The target was a transcriptional regulator from Enterococcus faecalis.

Target sequence: MSVLILPTIRTNNFIDKEHLRKIKHLWEINTLKIETQFSKGGSIVCIYHSYQKDFKSDYSMTICEEELLDKYFDKSNYWWKTYEVEQENQLGLVETWLKIWMEEEQKIIRRVYDFDYAVYHSNGQIEIRIATVK

Starting binder sequence: SIRRLFRFFDEFEVDSPEDARARVRDILENPTDEGDVIEALFIVMMGDREDAKEDLDILERFVERRSDDDEELKMVRALLRFFRHLFA

Co-folded model of the target and the binder:
Amino acid sequence: MSVLILPTIRTNNFIDKEHLRKIKHLWEINTLKIETQFSKGGSIVCIYHSYQKDFKSDYSMTICEEELLDKYFDKSNYWWKTYEVEQENQLGLVETWLKIWMEEEQKIIRRVYDFDYAVYHSNGQIEIRIATVK
Amino acid sequence: SIRRLFRFFDEFEVDSPEDARARVRDILENPTDEGDVIEALFIVMMGDREDAKEDLDILERFVERRSDDDEELKMVRALLRFFRHLFA
């Protein structure tokens, strides 16, 4: 198991009053990396991991090039549900996460809470990949 | 390019409870679309639970005034039910 040495924040969507500030900071310190990756036509992943329990609890976020995901996280143990983020909607990312949380509470999906990730493509398209029980 | 990816954070930087309450109030005073409801719900999620009940009442009344067969509002109605349950 590789040790995660990439910049990482820890937060809680419901309790941490610094939630949005911490996320914005994580993106800001990775700006050069993101710009470099997009210039090559590559993608960036935002990885949600180290969940204390569920979406209401503490978790960590890490940003890296898509090709580094497999170095630190093993996707093969789970099934994956992909949610496309509506591009013309500036609130599309928020709307998609709220939908995911609602679907879980309604037992439409069964989340693992090992890690999940969003893929940011160089063309502006965004997808959210949710780990589900096999 | 990258500035489009960060636009969400720039428009959604709410650093104080007063700013958050003012934003929700602005949304609720002017009937709008699905997007404003989603924005209001996101802000409600991060605010005080006591304020959430009143805010949800207003959002539910706004959505009730619209046609029940509006497919675009189907998800918003489900989210409002979810939030009511979450803050019960």

Every structure and outcome described here came from computational prediction, and no binding was measured.

## Candidate 1: F8L

F8L shrank a phenylalanine in the binder's first helix that rested against target V94. The modelled interaction got weaker, so the starting design stayed. Leucine only grazed target Q90, L91 and V94, which suggested that it lacked the reach of the ring.

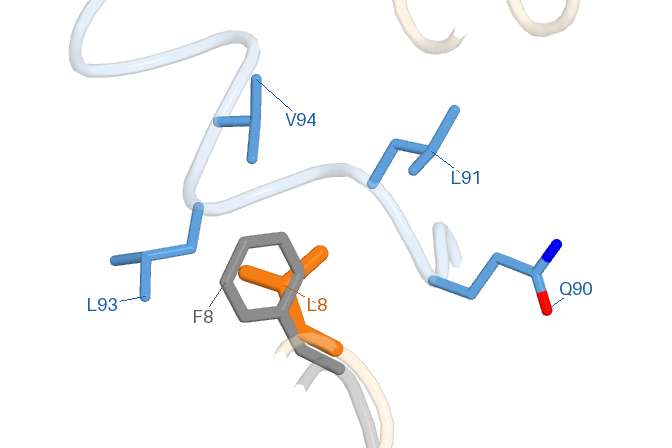
F8L near target Q90, L91 and V94, with the old side chain gray, the new one orange and target residues blue. Dashes in these pictures mark polar contacts in a single prediction; only those that persist from model to model count as bonds in the text.

## Candidate 2: I38S/F82Y/F83L

These substitutions changed binder I38, in helix 3, which touched target L91 and E95, and two rings in helix 5: F82, against target F55, W101, M102 and E105, and F83, against L98. The combination was predicted to be severely damaging. The binder could no longer be placed reliably. Lost hydrophobic packing was a plausible cause, though no single substitution could be blamed.

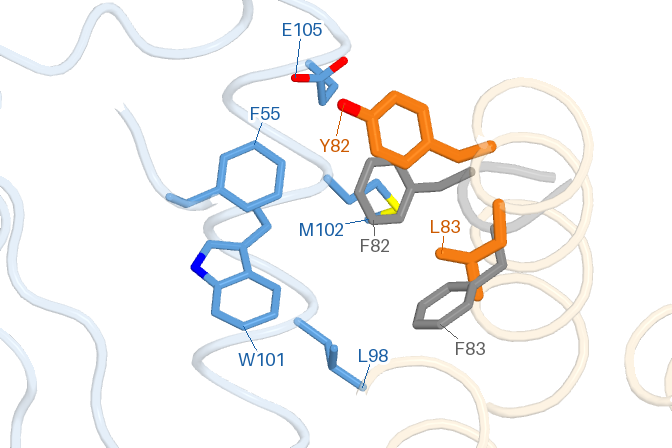
F82Y/F83L laid onto the earlier pose, beside target F55, L98, W101, M102 and E105.

## Candidate 3: R4Q/R66K/M75F

Binder R4, in helix 1, and R66, in a loop, had no lasting target contacts, while M75, in helix 5, lay against target E95 and K99. With R4Q/R66K/M75F the modelled interaction got stronger, and this became the best design so far.

Q4 hydrogen-bonded to the backbone of target Q87, K66 stayed out of contact, and F75 covered target K99 and M102. Binder L86 also reached target F55, while I2 lost T31. The hydrogen bond or the ring's broad nonpolar face may have helped, but neither was tested alone.

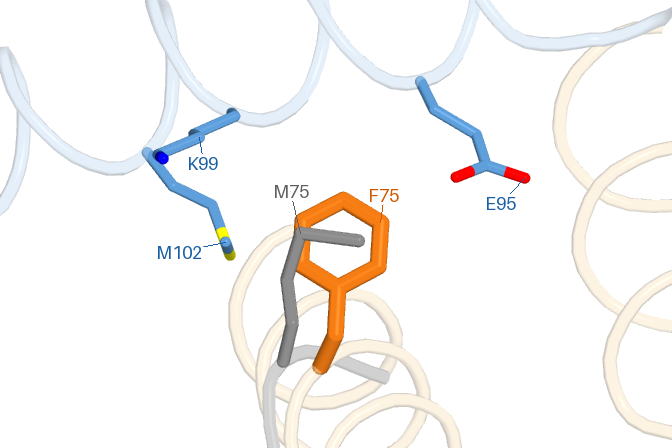
M75F beside target E95, K99 and M102.

## Candidate 4: I38A

I38A cut the helix 3 isoleucine, then touching target E95, down to a methyl group. The predicted damage was large, and no dependable binding pose emerged. As with the earlier candidate carrying serine here, the result suggested that position 38 needed hydrophobic bulk.

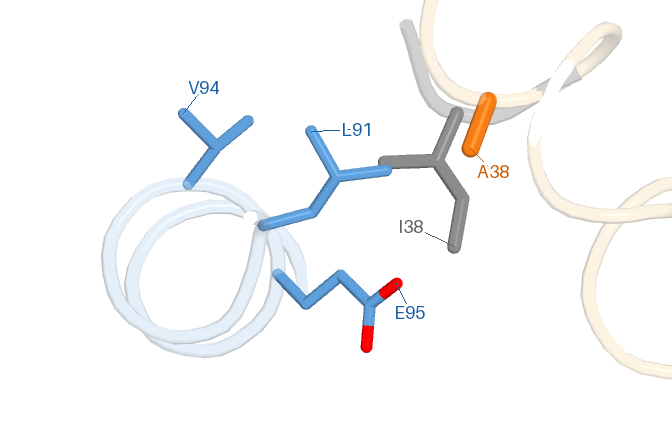
I38A beside target L91, V94 and E95.

## Candidate 5: E13I

E13I replaced a glutamate in the loop after helix 1, which lay against target K24 and had formed a salt bridge with it in the starting design. The substitution was predicted to be highly advantageous and was carried forward.

Isoleucine nestled against target L20, R21 and K24, and binder F6 also reached K24, although binder E34 came near the like-charged target E95. Arginine and lysine have long nonpolar stems beneath their charged tips. Covering those stems and the neighboring leucine was probably worth more than offering an opposite charge.

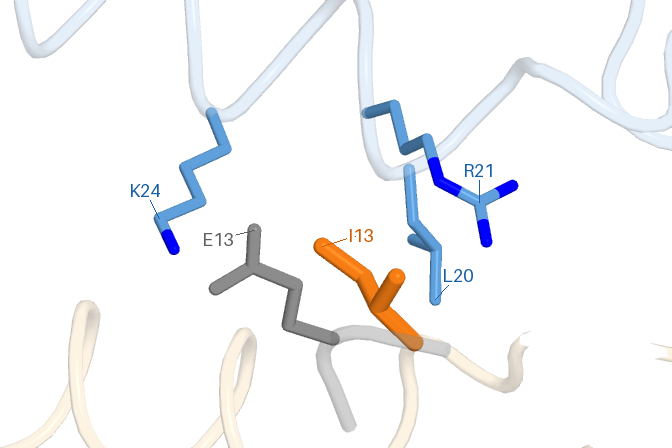
E13I beside target L20, R21 and K24.

## Candidate 6: L86I

Near the end of helix 5, binder L86 touched target F14, F55 and K56. Changing it to isoleucine made the modelled interaction much weaker. Only the F14 contact survived. The two side chains are equal in size, but isoleucine branches closer to the backbone, so shape seemed to matter here.

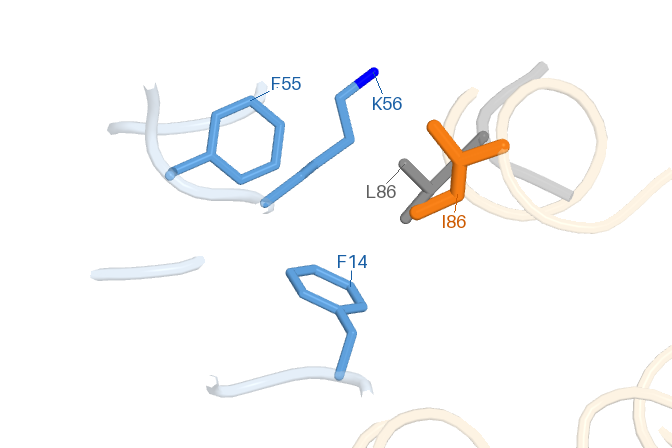
L86I beside target F14, F55 and K56.

## Candidate 7: M46Q

Binder M46, in helix 3, leaned on target L20 and made a backbone hydrogen bond with K17. M46Q was predicted to be strongly damaging. The hydrogen bond remained but the L20 contact vanished, probably because a polar amide was a poorer partner for leucine than methionine's nonpolar chain.

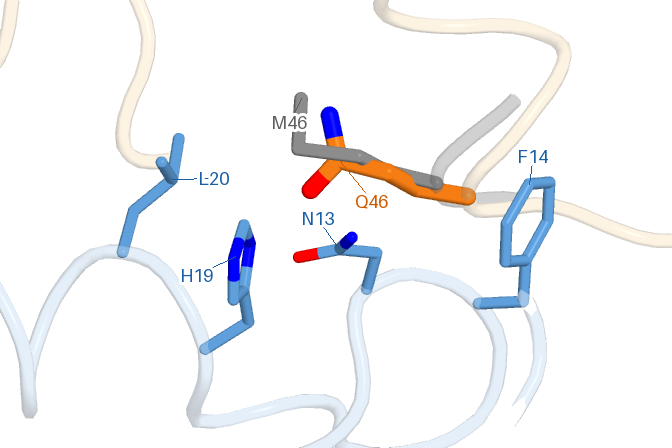
M46Q beside target F14, H19 and L20.

## Candidate 8: S1G/I2P/F12H

At the binder's N-terminus, S1 brushed target G124 and I2 sat against W27, I34 and F38; farther along helix 1, F12 touched target L91. With all three substituted, the modelled interaction weakened sharply.

G1 skimmed target Q87 and I126, P2 moved to Y120, and H12 had no stable partner. Binder F9 lost target W27, and I13 lost R21 and K24. Helix 1 appeared to have shifted, though the responsible substitution remained unclear.

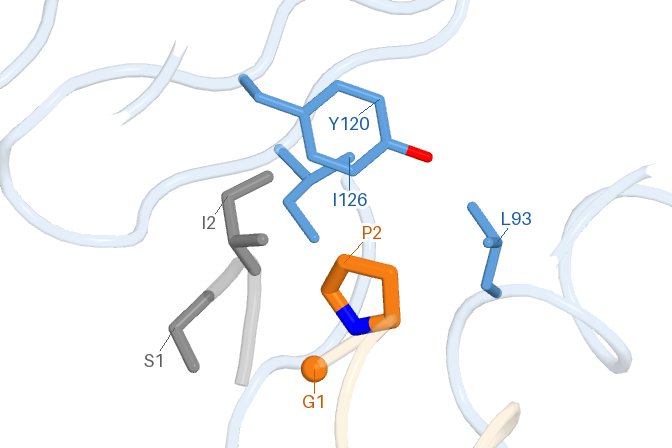
S1G/I2P with the old binder laid onto the new pose, near target L93, Y120 and I126.

## Candidate 9: R7K

R7K changed a helix 1 arginine that only just reached target Q90. It was predicted to be tolerated, and the best design so far stayed unchanged. Lysine kept both the positive charge and the glancing contact, which probably explained the lack of effect.

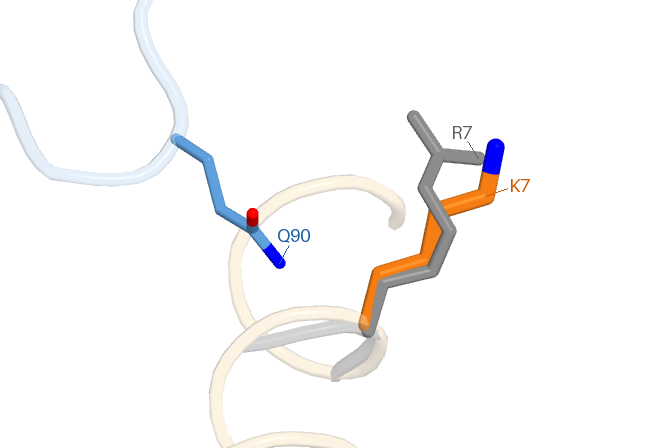
R7K near target Q90.

## Candidate 10: G35K

G35K added a long, positive side chain to helix 3, where glycine had scarcely touched target L91. The modelled interaction was about as strong as before, and the substitution was not kept. K35 formed a salt bridge with target E95, and binder E34 was no longer near that glutamate. Exposed ion pairs compete with water, which may explain why this one brought no gain.

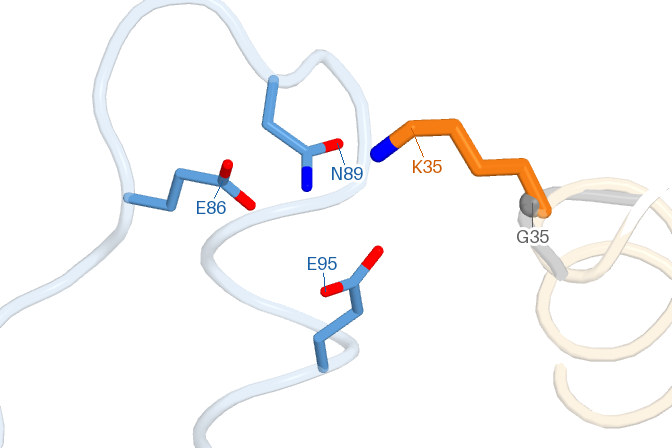
G35K near target E86, N89 and E95.

## Candidate 11: A40V

A40V enlarged a helix 3 residue that had no regular contact with the target. The prediction was advantageous, making this the best design so far.

Valine stayed off the target too, but binder I38 regained target L91 and binder R49 hydrogen-bonded to the backbone of target F14. Binder E72 replaced E34 as the acid near target E95. The benefit was presumably indirect, perhaps through packing within the binder.

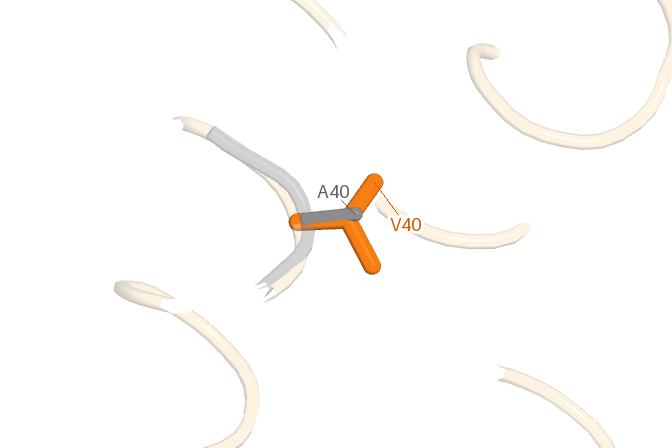
A40V, with no target residue close enough to be drawn.

## Candidate 12: F6M

Binder F6, in helix 1, lay across target K24, W27 and E28. F6M was predicted to be tolerated, with no gain to carry forward. Methionine kept K24 and W27 but lost E28, while binder F9 gained target L20 and M45 gained N13. A flexible nonpolar chain apparently served as well as a ring.

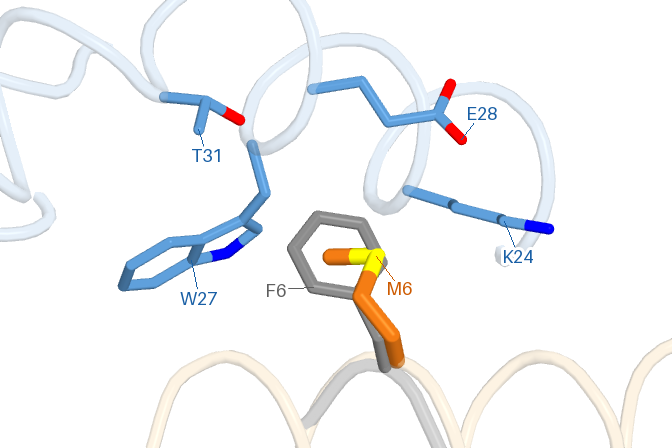
F6M beside target K24, W27 and E28.

## Candidate 13: E11N

E11N shortened and neutralized a helix 1 glutamate that, by then, only grazed target Q90. The modelled interaction was essentially unchanged, so glutamate stayed. Asparagine made the same faint contact, suggesting that little depended on this charge.

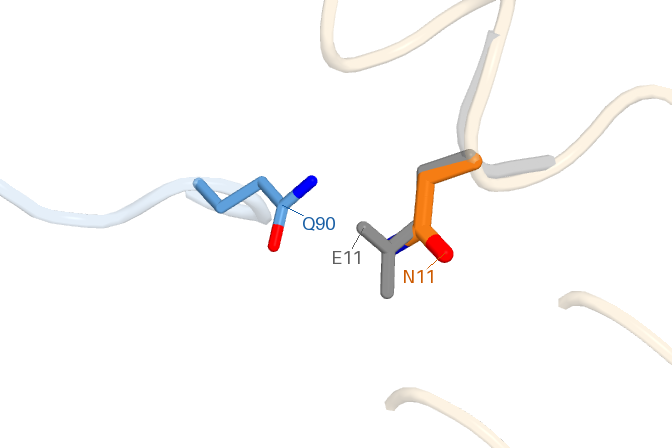
E11N near target Q90.

## Candidate 14: F83Y

F83Y added a hydroxyl to the helix 5 ring that pressed against target L98. This was predicted to be very damaging. Tyrosine still touched L98, and binder E11 even gained a hydrogen bond to target Q90, and D15 a salt bridge with R21. The contacts did not explain the loss; one possibility was the cost of burying a polar group.

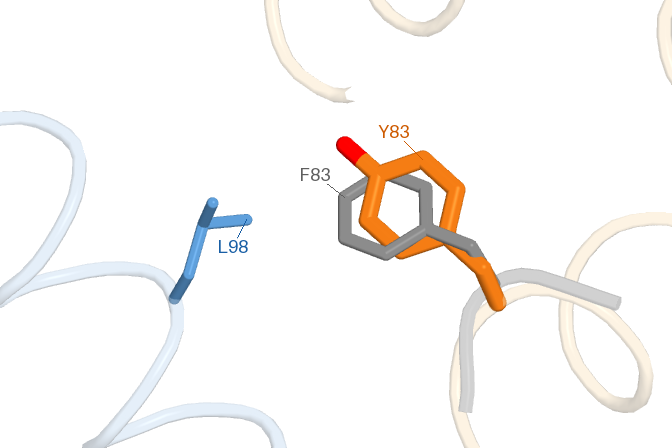
F83Y beside target L98.

## Candidate 15: F75Y

Binder F75, in helix 5, covered target K99 and M102. With tyrosine there, the modelled interaction got weaker. Y75 kept both contacts and added a hydrogen bond to the backbone of target E95. That bond may not have repaid the cost of stripping water from the hydroxyl.

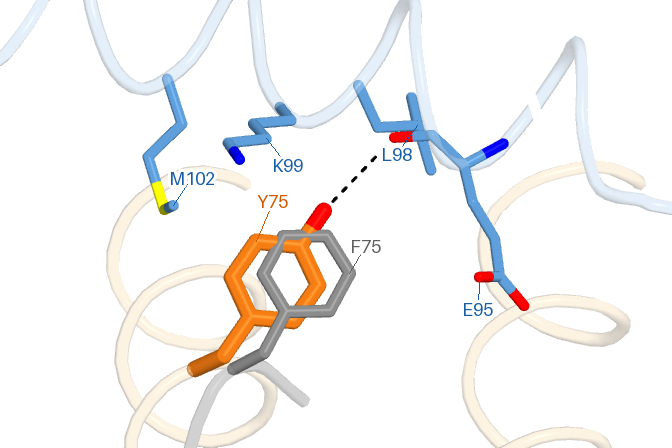
F75Y beside target E95, K99 and M102.

## Candidate 16: S1G/L79S/L86I

Binder S1 lightly touched target G124; in helix 5, L79 contacted target L98 and M102, and L86 contacted F14, F55 and K56. Substituting all three left the modelled interaction far weaker.

G1 still brushed G124, S79 kept only M102, and I86 traded its partners for target E105. Binder F83 also lost L98. L86I had been damaging alone in the predictions, so the cost of L79S was uncertain, though serine offered little surface to cover L98.

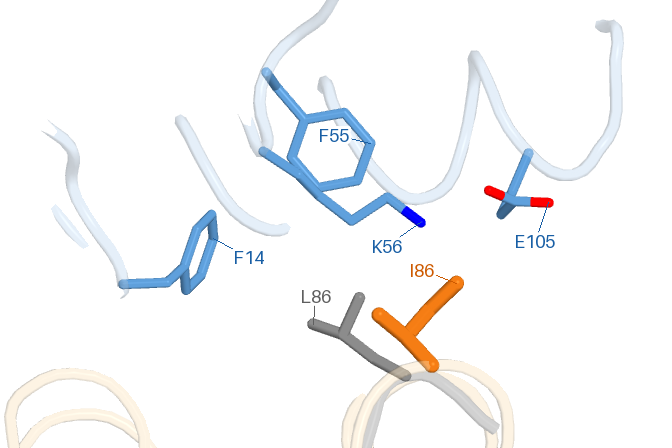
L86I beside target F14, F55, K56 and E105.

## Candidate 17: F9P/M46K/R49L

Binder F9, in helix 1, sat against target I23, K24 and W27; M46 touched target L20; and the loop residue R49 hydrogen-bonded to the backbone of target F14. Large damage was predicted for F9P/M46K/R49L.

P9 merely skimmed target Q90, K46 still touched L20, and L49 lost contact. Neighbors rearranged, with binder R7 reaching target I126 and F8 reaching L20. Proline may have distorted the helix as well as removing a ring, but the effects could not be separated.

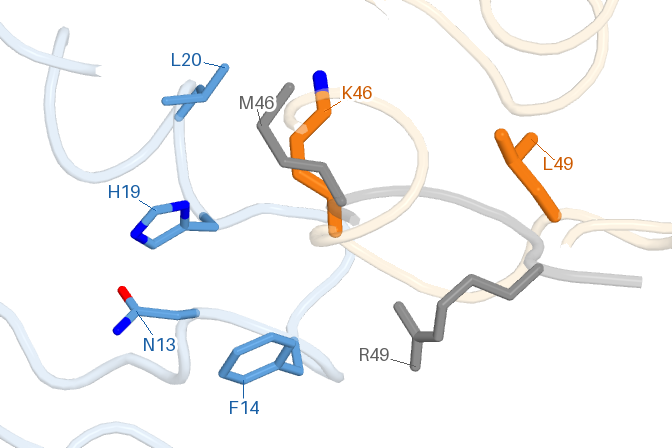
M46K/R49L near target N13, F14, H19 and L20.

## Candidate 18: D10N/E72S/F82H

Binder D10, in helix 1, formed a salt bridge with target K24. In helix 5, E72 lay near the like-charged target E95, and F82 contacted target F55, W101, M102 and E105. Together, the substitutions made the modelled interaction much weaker.

N10 hydrogen-bonded to K24, S72 made no contact, and H82 lost F55 and W101. Several helix 1 contacts also disappeared. A smaller, polar ring plausibly suited this aromatic patch poorly, though losing the salt bridge could have contributed.

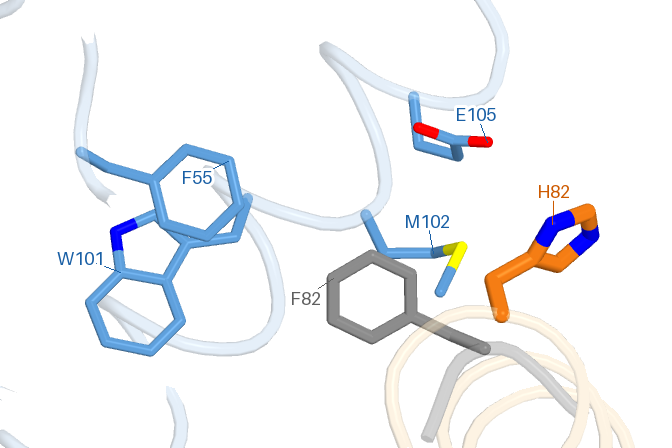
F82H beside target F55, W101, M102 and E105.

## Candidate 19: L5F

L5F enlarged a helix 1 leucine that rested on target W27. It was predicted to be damaging and was not adopted. Phenylalanine kept W27, while binder I2 gained target T31 and F9 gained L20. The contacts offered no clear reason for the decline.

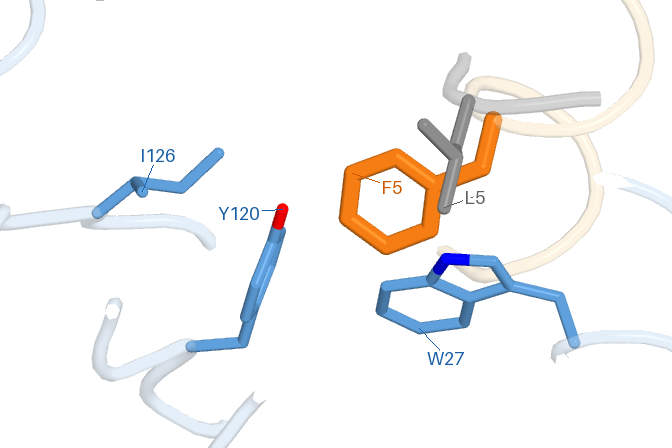
L5F near target W27, Y120 and I126.

## What the target wanted

The best design overall was candidate 11, carrying R4Q/E13I/A40V/R66K/M75F. Its interface was modelled with confidence, and it was predicted to be a large improvement on the start.

Final binder sequence: SIRQLFRFFDEFIVDSPEDARARVRDILENPTDEGDVIEVLFIVMMGDREDAKEDLDILERFVERKSDDDEELKFVRALLRFFRHLFA

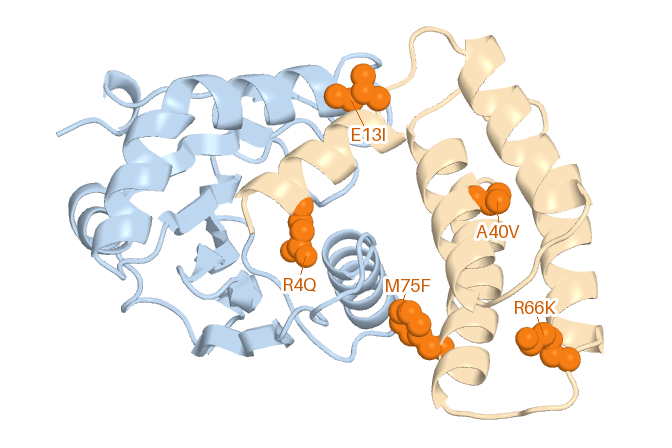
The final complex, with the target pale blue, the binder pale orange and side chains that differ from the start as orange spheres.

The predictions favored a broad nonpolar binder face. In and just after helix 1, that meant leucine at 5 and phenylalanine at 9 against target W27, phenylalanine or methionine at 6, phenylalanine at 8 against V94, and isoleucine at 13 over L20, R21 and K24. In helix 3, they favored isoleucine at 38 against target L91 and E95, methionine at 46 against L20, and valine at 40, away from the target. Binder F42 and M45 also lined the interface but were never varied.

In helix 5, the favored pattern was phenylalanine at 75, 82 and 83 and leucine at 79, covering target L98, K99, W101 and M102, with leucine at 86 reaching F14, F55 and K56. Positions 9, 79 and 82 were changed only in combinations, so their preferences were less certain.

The predictions argued against shrinking 8 or 38, enlarging 5, placing glutamine at 46 or isoleucine at 86, and adding a hydroxyl at 75 or 83. The polar substitutions at 7, 11 and 35 made little difference. Overall, the modelled interaction depended more on well-fitted nonpolar side chains than on extra salt bridges or hydrogen bonds.